Biochemist: Our starting design is a 73-residue minibinder against a mitochondrial-like peptidyl-tRNA hydrolase 2 from Schistocerca, possibly just one domain of it.

The target sequence is: MDVYTAFFAGAGIACTCQLLLSRGILKKSSIWKVAIEAAQTGHNVKMVLIVRPDLQMGKGKVASQCAHAALSCYKRCQTRAPDILNLWECIGQPKIIVKGDKDGEECLLELKRKAEELNLVSCLIRDAGRTQLEPGCATVLGIGPGPSPLVDKVTKHLKLL

The starting binder is: SQEEEVERLQRLMRAMARAVAEGKADEADLTRNLRYVNRRLVALNRERPSERVEEGQAMFWMLIMYIQEKQRQ

Predicted starting complex, target first:
Amino acid sequence: MDVYTAFFAGAGIACTCQLLLSRGILKKSSIWKVAIEAAQTGHNVKMVLIVRPDLQMGKGKVASQCAHAALSCYKRCQTRAPDILNLWECIGQPKIIVKGDKDGEECLLELKRKAEELNLVSCLIRDAGRTQLEPGCATVLGIGPGPSPLVDKVTKHLKLL
Amino acid sequence: SQEEEVERLQRLMRAMARAVAEGKADEADLTRNLRYVNRRLVALNRERPSERVEEGQAMFWMLIMYIQEKQRQ
């Protein structure tokens, strides 16, 4: 059974990932096999999107800025950590949306620096100025996808949006 | 104690990182030890979640990422 047949037949995400690994599509070192096993036993991978708490964005703008952040993180992860990205996709692309803990752009910049120290993908989204926001205003920071224990070190103190 | 076990696991992980940095790491040994570390951290977390176990889990993933980076070079 090839990977496309298993996928379209509705095989579970875990089954699809195992099939890809057995077919060599995820042909990686044995260390990466340990990483996948660890994620499957409760060390999941996730993406967190951090919205500035002090901007007057309507629901549609927040949604579009979060979408930009998720896409930017996806694209960057394709080159930085493709195996993490593949695993994240296999388990349903979990995304958590939270509020920053301080007013101002510096909140997002500080969180971005912390993510970089842990070698996590991060993408800062700046608005083009189509609303009452200042042009180039930082609106959303995306972090990941990455191992939840690392992402949590940066974001676990933040409240859900 | 849980604290003592996490400390031993962290010492093991530091030794693995050193072996990788020196070019002396055997991949089979790394794989075996990483599986052991993961199994112990999962068990400790199930028994009692704690900040100490979280530190061990974070170190485990930093080590994984470090090894992957070195193998790409």
């Amino acid at each position: 059974m090839d990977v496309y047949t298993a996928f379209f037949a509705g095989a579970g995400i875990a089954c699809t990932c195992q099939l890809l690994l057995s077919r060599g599509i995820l042909k990686k070192s044995s260390i990466w096999k340990v990483a996948i096993e660890a994620a499957q036993t409760g060390h999941n991978v996730k993406m967190v999107l951090i919205v500035r708490p002090d901007l007057q964005m309507g629901k549609g703008k927040v949604a579009s800025q979060c979408a930009h952040a998720a896409l930017s993180c996806y694209k960057r992860c394709q080159t930085r950590a493709p195996d993490i990205l593949n695993l994240w996709e296999c388990i349903g692309q979990p995304k958590i949306i939270v509020k920053g803990d301080k007013d101002g752009e510096e909140c997002l910049l500080e969180l971005k620096r912390k993510a970089e120290e842990l070698n996590l993908v991060s993408c800062l989204i700046r608005d083009a100025g189509r609303t009452q926001l200042e042009p180039g205003c930082a609106t959303v920071l995306g972090i990941g996808p990455g191992p939840s224990p690392l992402v949590d070190k940066v974001t676990k103190h933040l409240k859900l949006l | 104690s849980q604290e003592e076990e996490v400390e031993r696991l962290q010492r093991l992980m530091r030794a693995m990182a050193r072996a990788v940095a020196e070019g002396k790491a055997d991949e089979a040994d790394l794989t075996r030890n990483l599986r052991y570390v993961n199994r112990r951290l999962v068990a400790l977390n199930r028994e009692r979640p704690s900040e100490r176990v979280e530190e061990g889990q974070a170190m485990f993933w930093m080590l994984i990422m470090y090894i992957q980076e070195k193998q790409r070079q």

How does it sit?

Structural biologist: Every structure and binding outcome here is computed, and none has been measured. The binder lays its second and third helices against the target. From helix 2, Glu27 and Thr31 hydrogen-bond to target Ser30, Leu34 rests on target Ile31, and Arg35 pairs with target Glu37. From helix 3, Phe60 covers target Val34 and Ala38, while Trp61 lies between a patch of target alanines and the stretch around target Pro149.

Biochemist: How would changing the binder's isoleucine 64 to phenylalanine affect the interaction?

Structural biologist: It is predicted to weaken it. Ile64, on helix 3, only grazes target Ile31 and Ala35, and the mutant has no reliable docking position. What looks like spare room may not fit a rigid ring. The starting design remains the incumbent, our best so far.

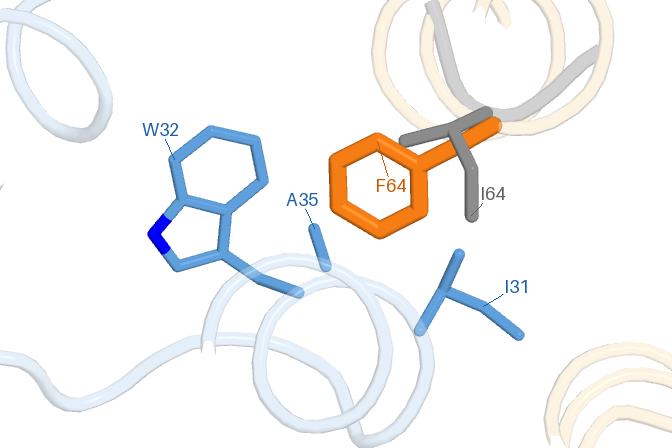
Isoleucine 64 to phenylalanine, overlaid on the earlier pose near target Ile31, Trp32 and Ala35, with the old side chain gray, the new one orange and target residues blue. These views use one predicted model apiece and draw its polar contacts as dashes; the description keeps to bonds found in a majority of the models.

Biochemist: If the binder carried threonine 31 to valine, would it bind more strongly?

Structural biologist: No, predicted binding stays about the same. On helix 2, threonine hydrogen-bonds to target Ser30 and leans against it. Valine has a similar shape but no hydroxyl, so it loses the bond while adding contact with target Val34. The two changes may cancel, and threonine stays.

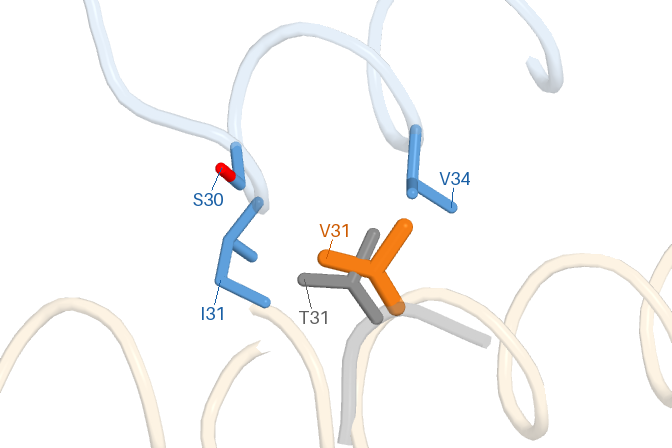
Threonine 31 to valine, beside target Ser30, Ile31 and Val34.

Biochemist: Where does isoleucine 64 to tyrosine belong: stronger binder, weaker binder or no change?

Structural biologist: Weaker binder, by prediction. The light touch on target Ile31 and Ala35 gives way to an uncertain placement. As with phenylalanine, I suspect the ring fits poorly, and a hydroxyl does not rescue it.

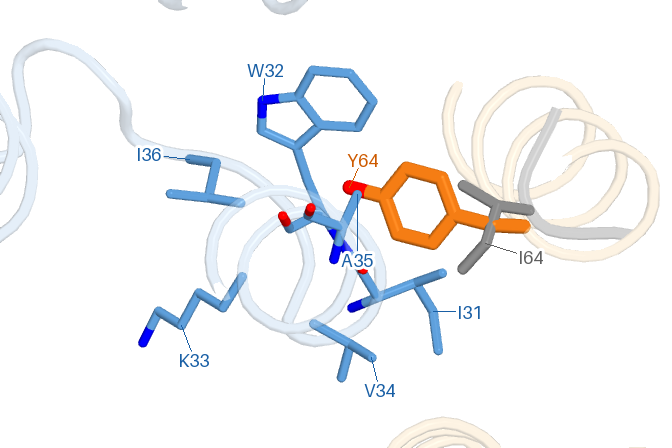
Isoleucine 64 to tyrosine, overlaid on the earlier pose along target Ile31 through Ile36.

Biochemist: Does glutamine 71 to arginine enhance binding?

Structural biologist: No, it is expected to be essentially unaltered. Near the end of helix 3, glutamine hydrogen-bonds to target Ser29, whereas arginine just brushes target Ile31. The binder shifts, its Ala58 meeting target Lys153 and its Glu27 losing the bond to the backbone of target Ser30. That looks like an even trade, so the incumbent stands.

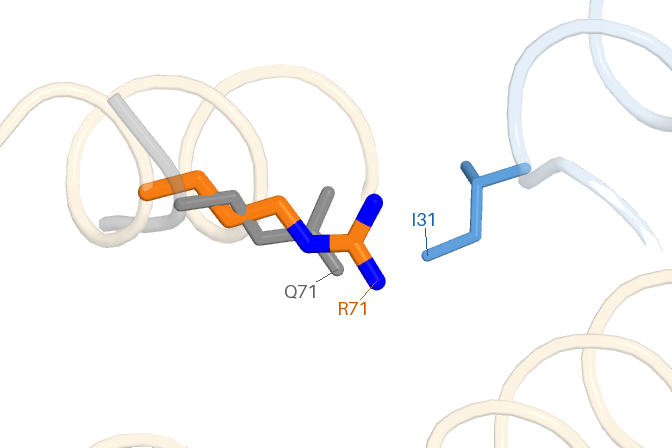
Glutamine 71 to arginine near target Ile31, with the old binder overlaid on the new pose.

Biochemist: Is isoleucine 64 to alanine predicted to strengthen or weaken binding?

Structural biologist: Predicted to weaken it. With only a methyl group in place of the side chain that skims target Ile31 and Ala35, no dependable pose emerges. Since both larger and smaller residues lose, I infer that isoleucine's size and shape matter more than its sparse contacts suggest.

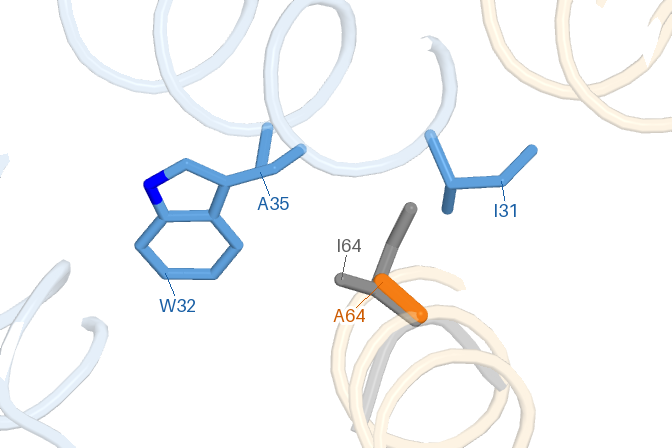
Isoleucine 64 to alanine, overlaid on the earlier pose near target Ile31, Trp32 and Ala35.

Biochemist: What would alanine 58 to lysine do to the interaction?

Structural biologist: It would weaken it, according to the prediction. This helix 3 alanine sits just within reach of target Pro149, Leu150 and Lys153, and the mutant cannot be placed with confidence. A long, positive side chain could crowd that spot or repel the target's lysine.

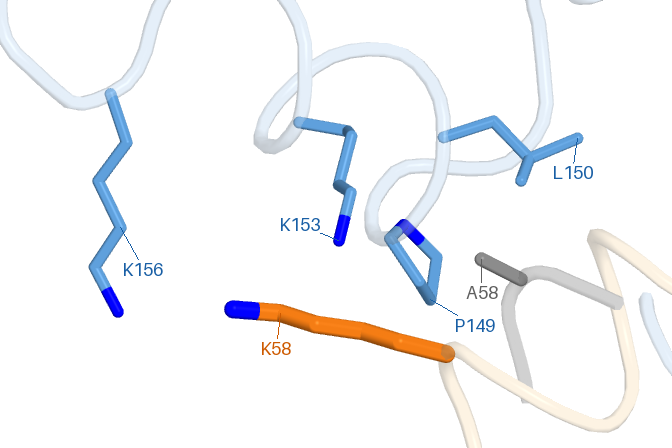
Alanine 58 to lysine, near target Pro149, Leu150, Lys153 and Lys156.

Biochemist: With glutamate 27 to tyrosine, would binding get stronger?

Structural biologist: No, it is expected to weaken instead. Glutamate, on helix 2, hydrogen-bonds to both the side chain and backbone of target Ser30. With tyrosine the docking becomes uncertain, perhaps because a bulky phenol cannot reproduce the carboxylate's hold.

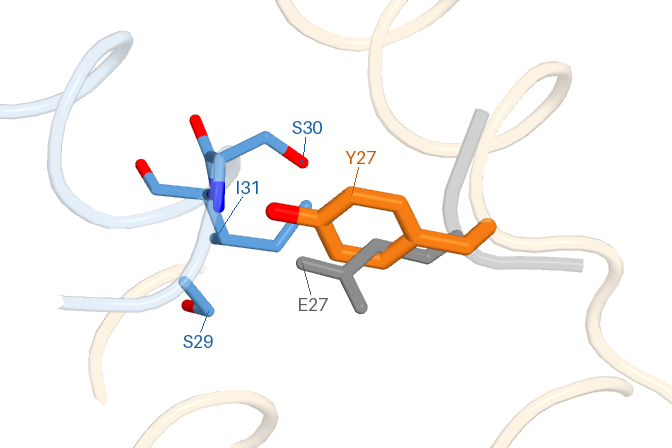
Glutamate 27 to tyrosine, overlaid on the earlier pose beside target Ser29, Ser30 and Ile31.

Biochemist: How would you classify asparagine 38 to leucine: stronger, weaker or unchanged?

Structural biologist: A weaker binder in the prediction. Asparagine, on helix 2, lies against target Ala38. Leucine might seem a natural partner for alanine, yet the mutant finds no convincing pose. The old contact does not explain why, and we still have the starting design.

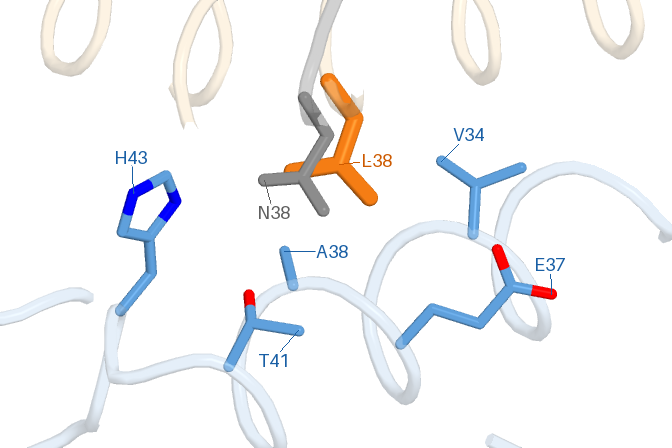
Asparagine 38 to leucine, among target Val34, Glu37, Ala38, Thr41 and His43.

Biochemist: Is binding enhanced in the glutamine 57 to arginine mutant?

Structural biologist: No, computed binding hardly moves. Glutamine, on helix 3, rests on target Pro149. Arginine keeps that contact and hydrogen-bonds to target His43 and the backbone of Gly42. However, binder Glu54 loses its salt bridge to target Lys156, and binder Arg72 comes near the similarly charged target Lys27. Those costs may offset the new bonds, and the edit is left behind.

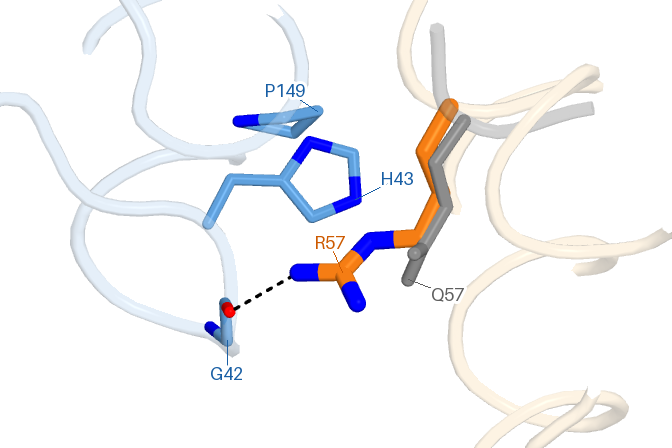
Glutamine 57 to arginine, beside target Gly42, His43 and Pro149.

Biochemist: Together, do glutamate 54 to arginine and tyrosine 66 to arginine strengthen or weaken binding?

Structural biologist: They are predicted to strengthen it, and this mutant becomes the incumbent. The contacts do not account for that. Both positions are on helix 3, where position 54 swaps a salt bridge with target Lys156 for a potentially repulsive pairing, and position 66 has no lasting target contact either way. Neither edit can be credited alone.

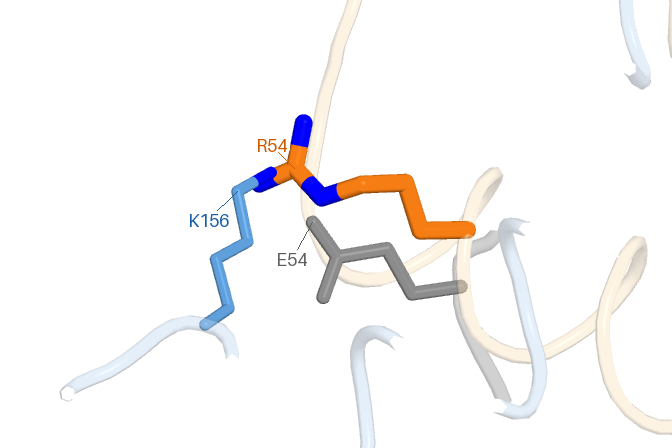
Glutamate 54 to arginine, near target Lys156.

Biochemist: How would serine 50 to threonine change the interaction?

Structural biologist: It likely wouldn't change it, going by the prediction. This position lies in a binder loop, and neither residue keeps in touch with the target. An extra methyl there seems to matter little, so serine stays.

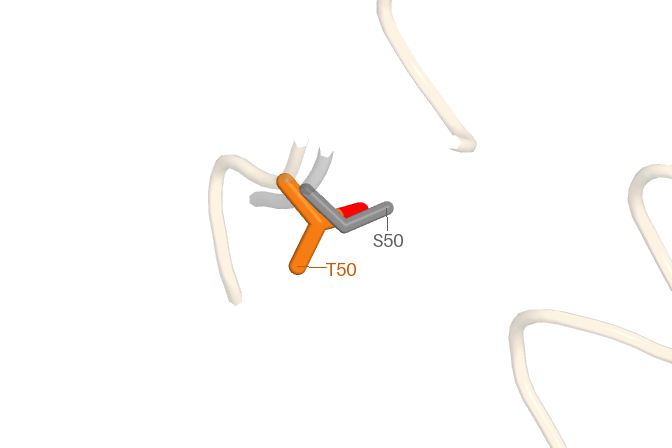
Serine 50 to threonine, with no target residue close enough to show.

Biochemist: If the binder carried both valine 42 to tyrosine and arginine 46 to phenylalanine, would it hold more tightly?

Structural biologist: No, predicted binding weakens, and we drop both. On helix 2, valine skims target Thr41 and His43, while tyrosine settles against Thr41. Position 46, on the same helix, makes no consistent target contact before or after. Exposed aromatic rings may be a liability, but the contacts give no clear cause, and either edit could be responsible.

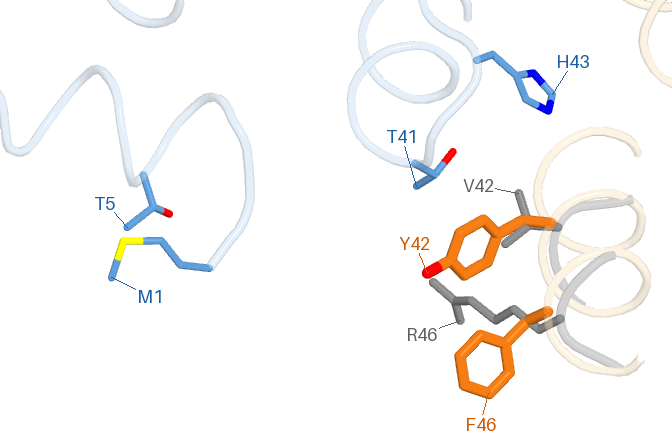
Valine 42 to tyrosine and arginine 46 to phenylalanine, with target Met1, Thr5, Thr41 and His43.

Biochemist: Which bin takes arginine 52 to glutamate: stronger, weaker or no change?

Structural biologist: Stronger binder, as modelled, and our new incumbent. Neither residue at this helix 3 position steadily touches the target. Elsewhere, binder Glu55 gains a salt bridge to target Lys153, and binder Trp61 a hydrogen bond to target His43. The effect seems indirect, perhaps through the charge balance near the start of the helix.

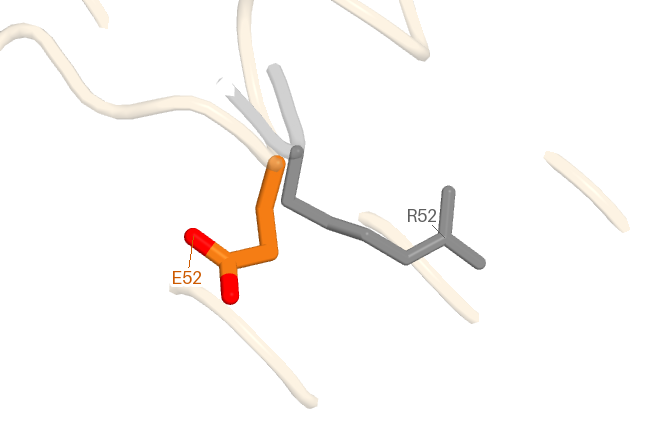
Arginine 52 to glutamate, with no target residue near enough to draw.

Biochemist: Does phenylalanine 60 to glutamate improve binding?

Structural biologist: No, predicted binding is greatly diminished. The ring on helix 3 covers target Val34, Ala38 and His43, and the mutant has no trustworthy pose. Glutamate probably sacrifices that packing while forcing a charge against a largely nonpolar surface.

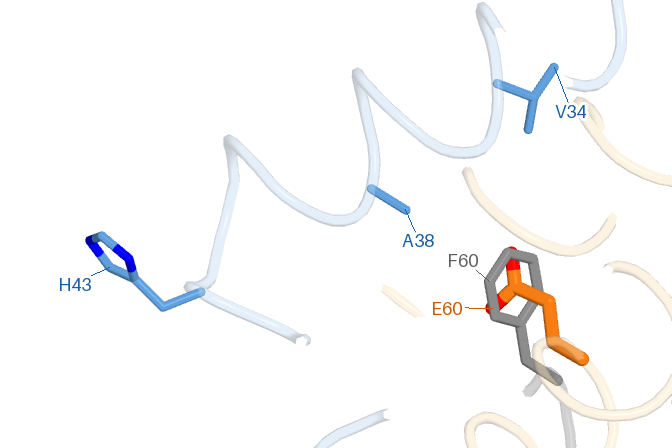
Phenylalanine 60 to glutamate, facing target Val34, Ala38 and His43.

Biochemist: Would arginine 35 to glutamate, combined with arginine 39 to glutamate, strengthen or weaken binding?

Structural biologist: The pair is predicted to weaken it sharply. In the incumbent, both helix 2 arginines form salt bridges with target Glu37, and after the reversal the binder has no settled placement. Attraction has presumably become repulsion, though we cannot separate the two edits.

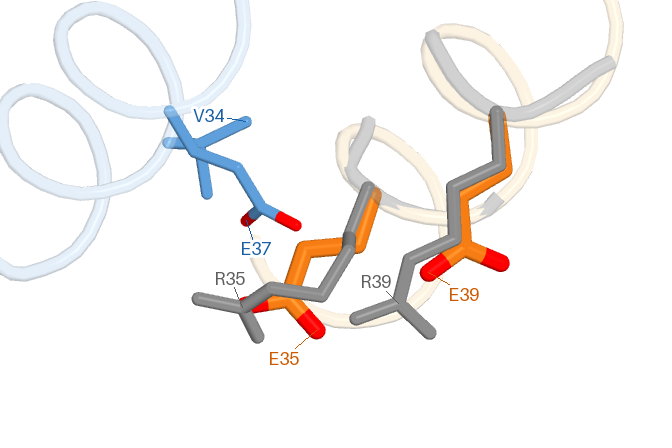
Arginine 35 to glutamate and arginine 39 to glutamate, overlaid on the earlier pose near target Val34 and Glu37.

Biochemist: How would glutamine 68 to tryptophan affect the interaction?

Structural biologist: It would strengthen it greatly in the prediction, making this the incumbent. Glutamine, on helix 3, hydrogen-bonds to target Ser29 and touches Trp32. Tryptophan lies against target Thr16, Cys17 and Trp32, so its broad ring plausibly covers surface that glutamine leaves open.

The binder also shifts. Its Leu30 and Thr31 now meet target Ile31, and its Val42 meets target Thr41. Binder Glu27 and Thr31 lose hydrogen bonds to target Ser30, and binder Arg35 loses its bridge to target Glu37. The new packing apparently outweighs those polar contacts.

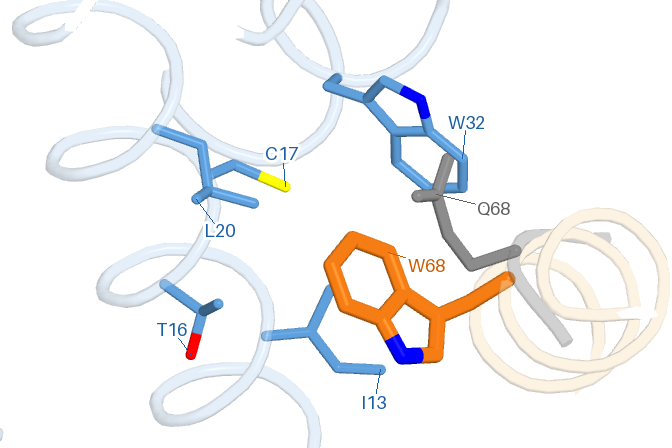
Glutamine 68 to tryptophan among target Ile13, Thr16, Cys17, Leu20 and Trp32, with the old binder overlaid on the new pose.

Biochemist: With glutamine 71 to tyrosine added, would binding get stronger?

Structural biologist: No, it is expected to be much weaker. Glutamine now rests on target Trp32 and hydrogen-bonds to it, whereas tyrosine only grazes target Lys28. Binder Arg35 regains target Glu37, but binder Thr31 leaves target Ile31 and binder Trp61 leaves target Ala6. Arginine was tolerated here earlier, so glutamine's value may depend on the newer pose.

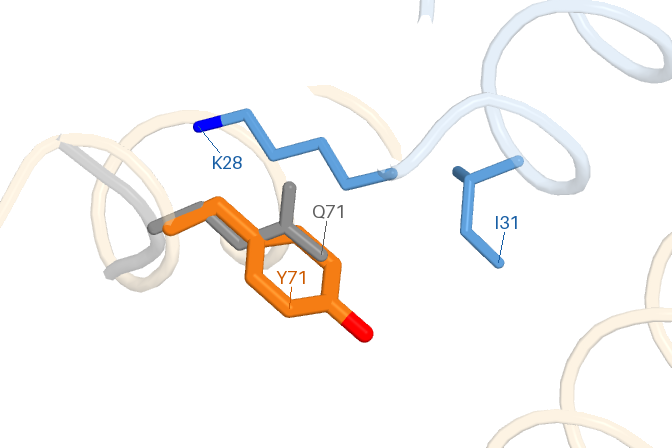
Glutamine 71 to tyrosine near target Lys28 and Ile31, with the old binder overlaid on the new pose.

Biochemist: Is valine 42 to isoleucine a stronger binder, a weaker one or no change?

Structural biologist: No change is predicted. Isoleucine keeps valine's contact with target Thr41 and adds Gly42. Meanwhile binder Met65 loses target Ile13, and binder Gln71 loses its bond to target Trp32. The small gain seems to be cancelled, so valine stays.

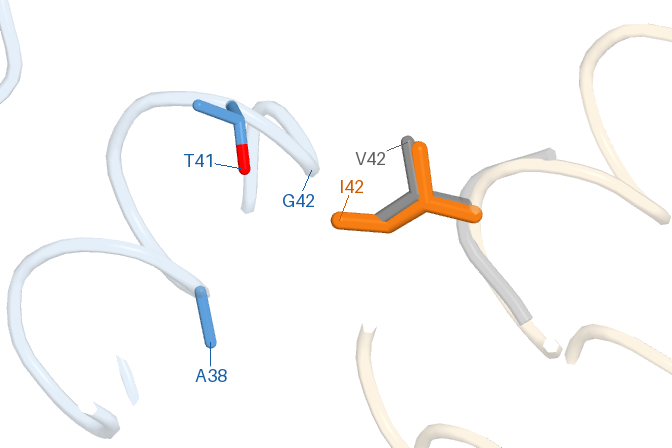
Valine 42 to isoleucine, beside target Ala38, Thr41 and Gly42.

Biochemist: Is binding enhanced by threonine 31 to valine together with glutamine 57 to threonine?

Structural biologist: No, computed binding falls a long way. Position 31 keeps target Ser30 but trades target Ile31 for Val34, and position 57 trades target Phe7 for Pro149. As the pose moves, binder Arg35 replaces Arg39 as the partner of target Glu37, and binder Leu30 and Val42 lose their packing. This may undo the fit gained with binder Trp68. Valine alone was neutral, but in a different background, so I cannot blame one edit.

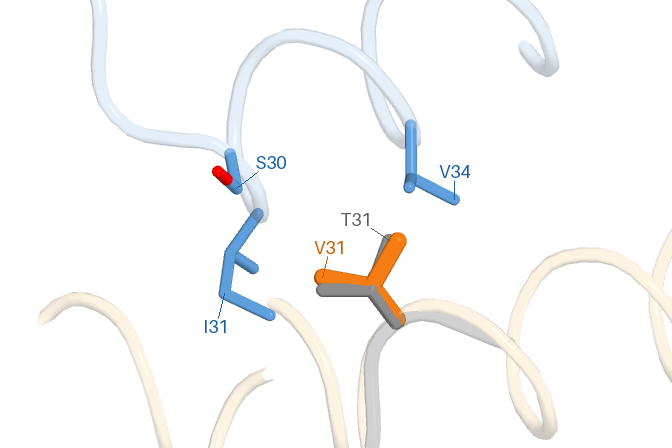
Threonine 31 to valine near target Ser30, Ile31 and Val34, with the old binder overlaid on the new pose.

Biochemist: Which design comes out best overall?

Structural biologist: The one carrying arginine 52 to glutamate, glutamate 54 to arginine, tyrosine 66 to arginine and glutamine 68 to tryptophan. It is predicted to bind far better than the start, with a confidently placed interface.

Its sequence is: SQEEEVERLQRLMRAMARAVAEGKADEADLTRNLRYVNRRLVALNRERPSEEVREGQAMFWMLIMRIWEKQRQ

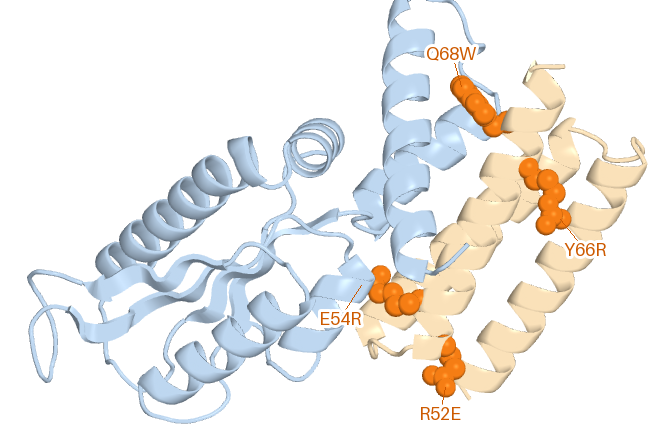
The final complex, with the target pale blue, the binder pale orange and side chains that differ from the start as orange spheres.

Biochemist: So what does this target want from a binder?

Structural biologist: The predictions favor a largely nonpolar face on helix 3. Binder Trp68 covers target Thr16, Cys17 and Trp32, and binder Phe60 covers target Ala38. Binder Trp61 spreads over target Ala6, Gly10, Ala35, Ala38 and Ala39 and hydrogen-bonds to Asn44, with binder Met62 and Met65 packing nearby. Position 64 favors the medium, branched isoleucine over the rings and alanine tried. On helix 2, binder Leu30, Thr31 and Leu34 gather around target Ile31.

Around that core, the predictions favor glutamine at binder position 71 for target Trp32, and positive charge facing target Glu37, supplied by binder Arg39. Binder Arg54 ends up paired with target Asp152, though close to target Lys46, and glutamate is preferred to arginine at binder position 52.

On the binder, they argue against glutamate at 60 or at 35 and 39 together, tyrosine at 71 and, in the starting pose, lysine at 58, tyrosine at 27 and leucine at 38. An extra contact is not enough on its own, because the predicted outcome seems to depend on how the whole binder settles.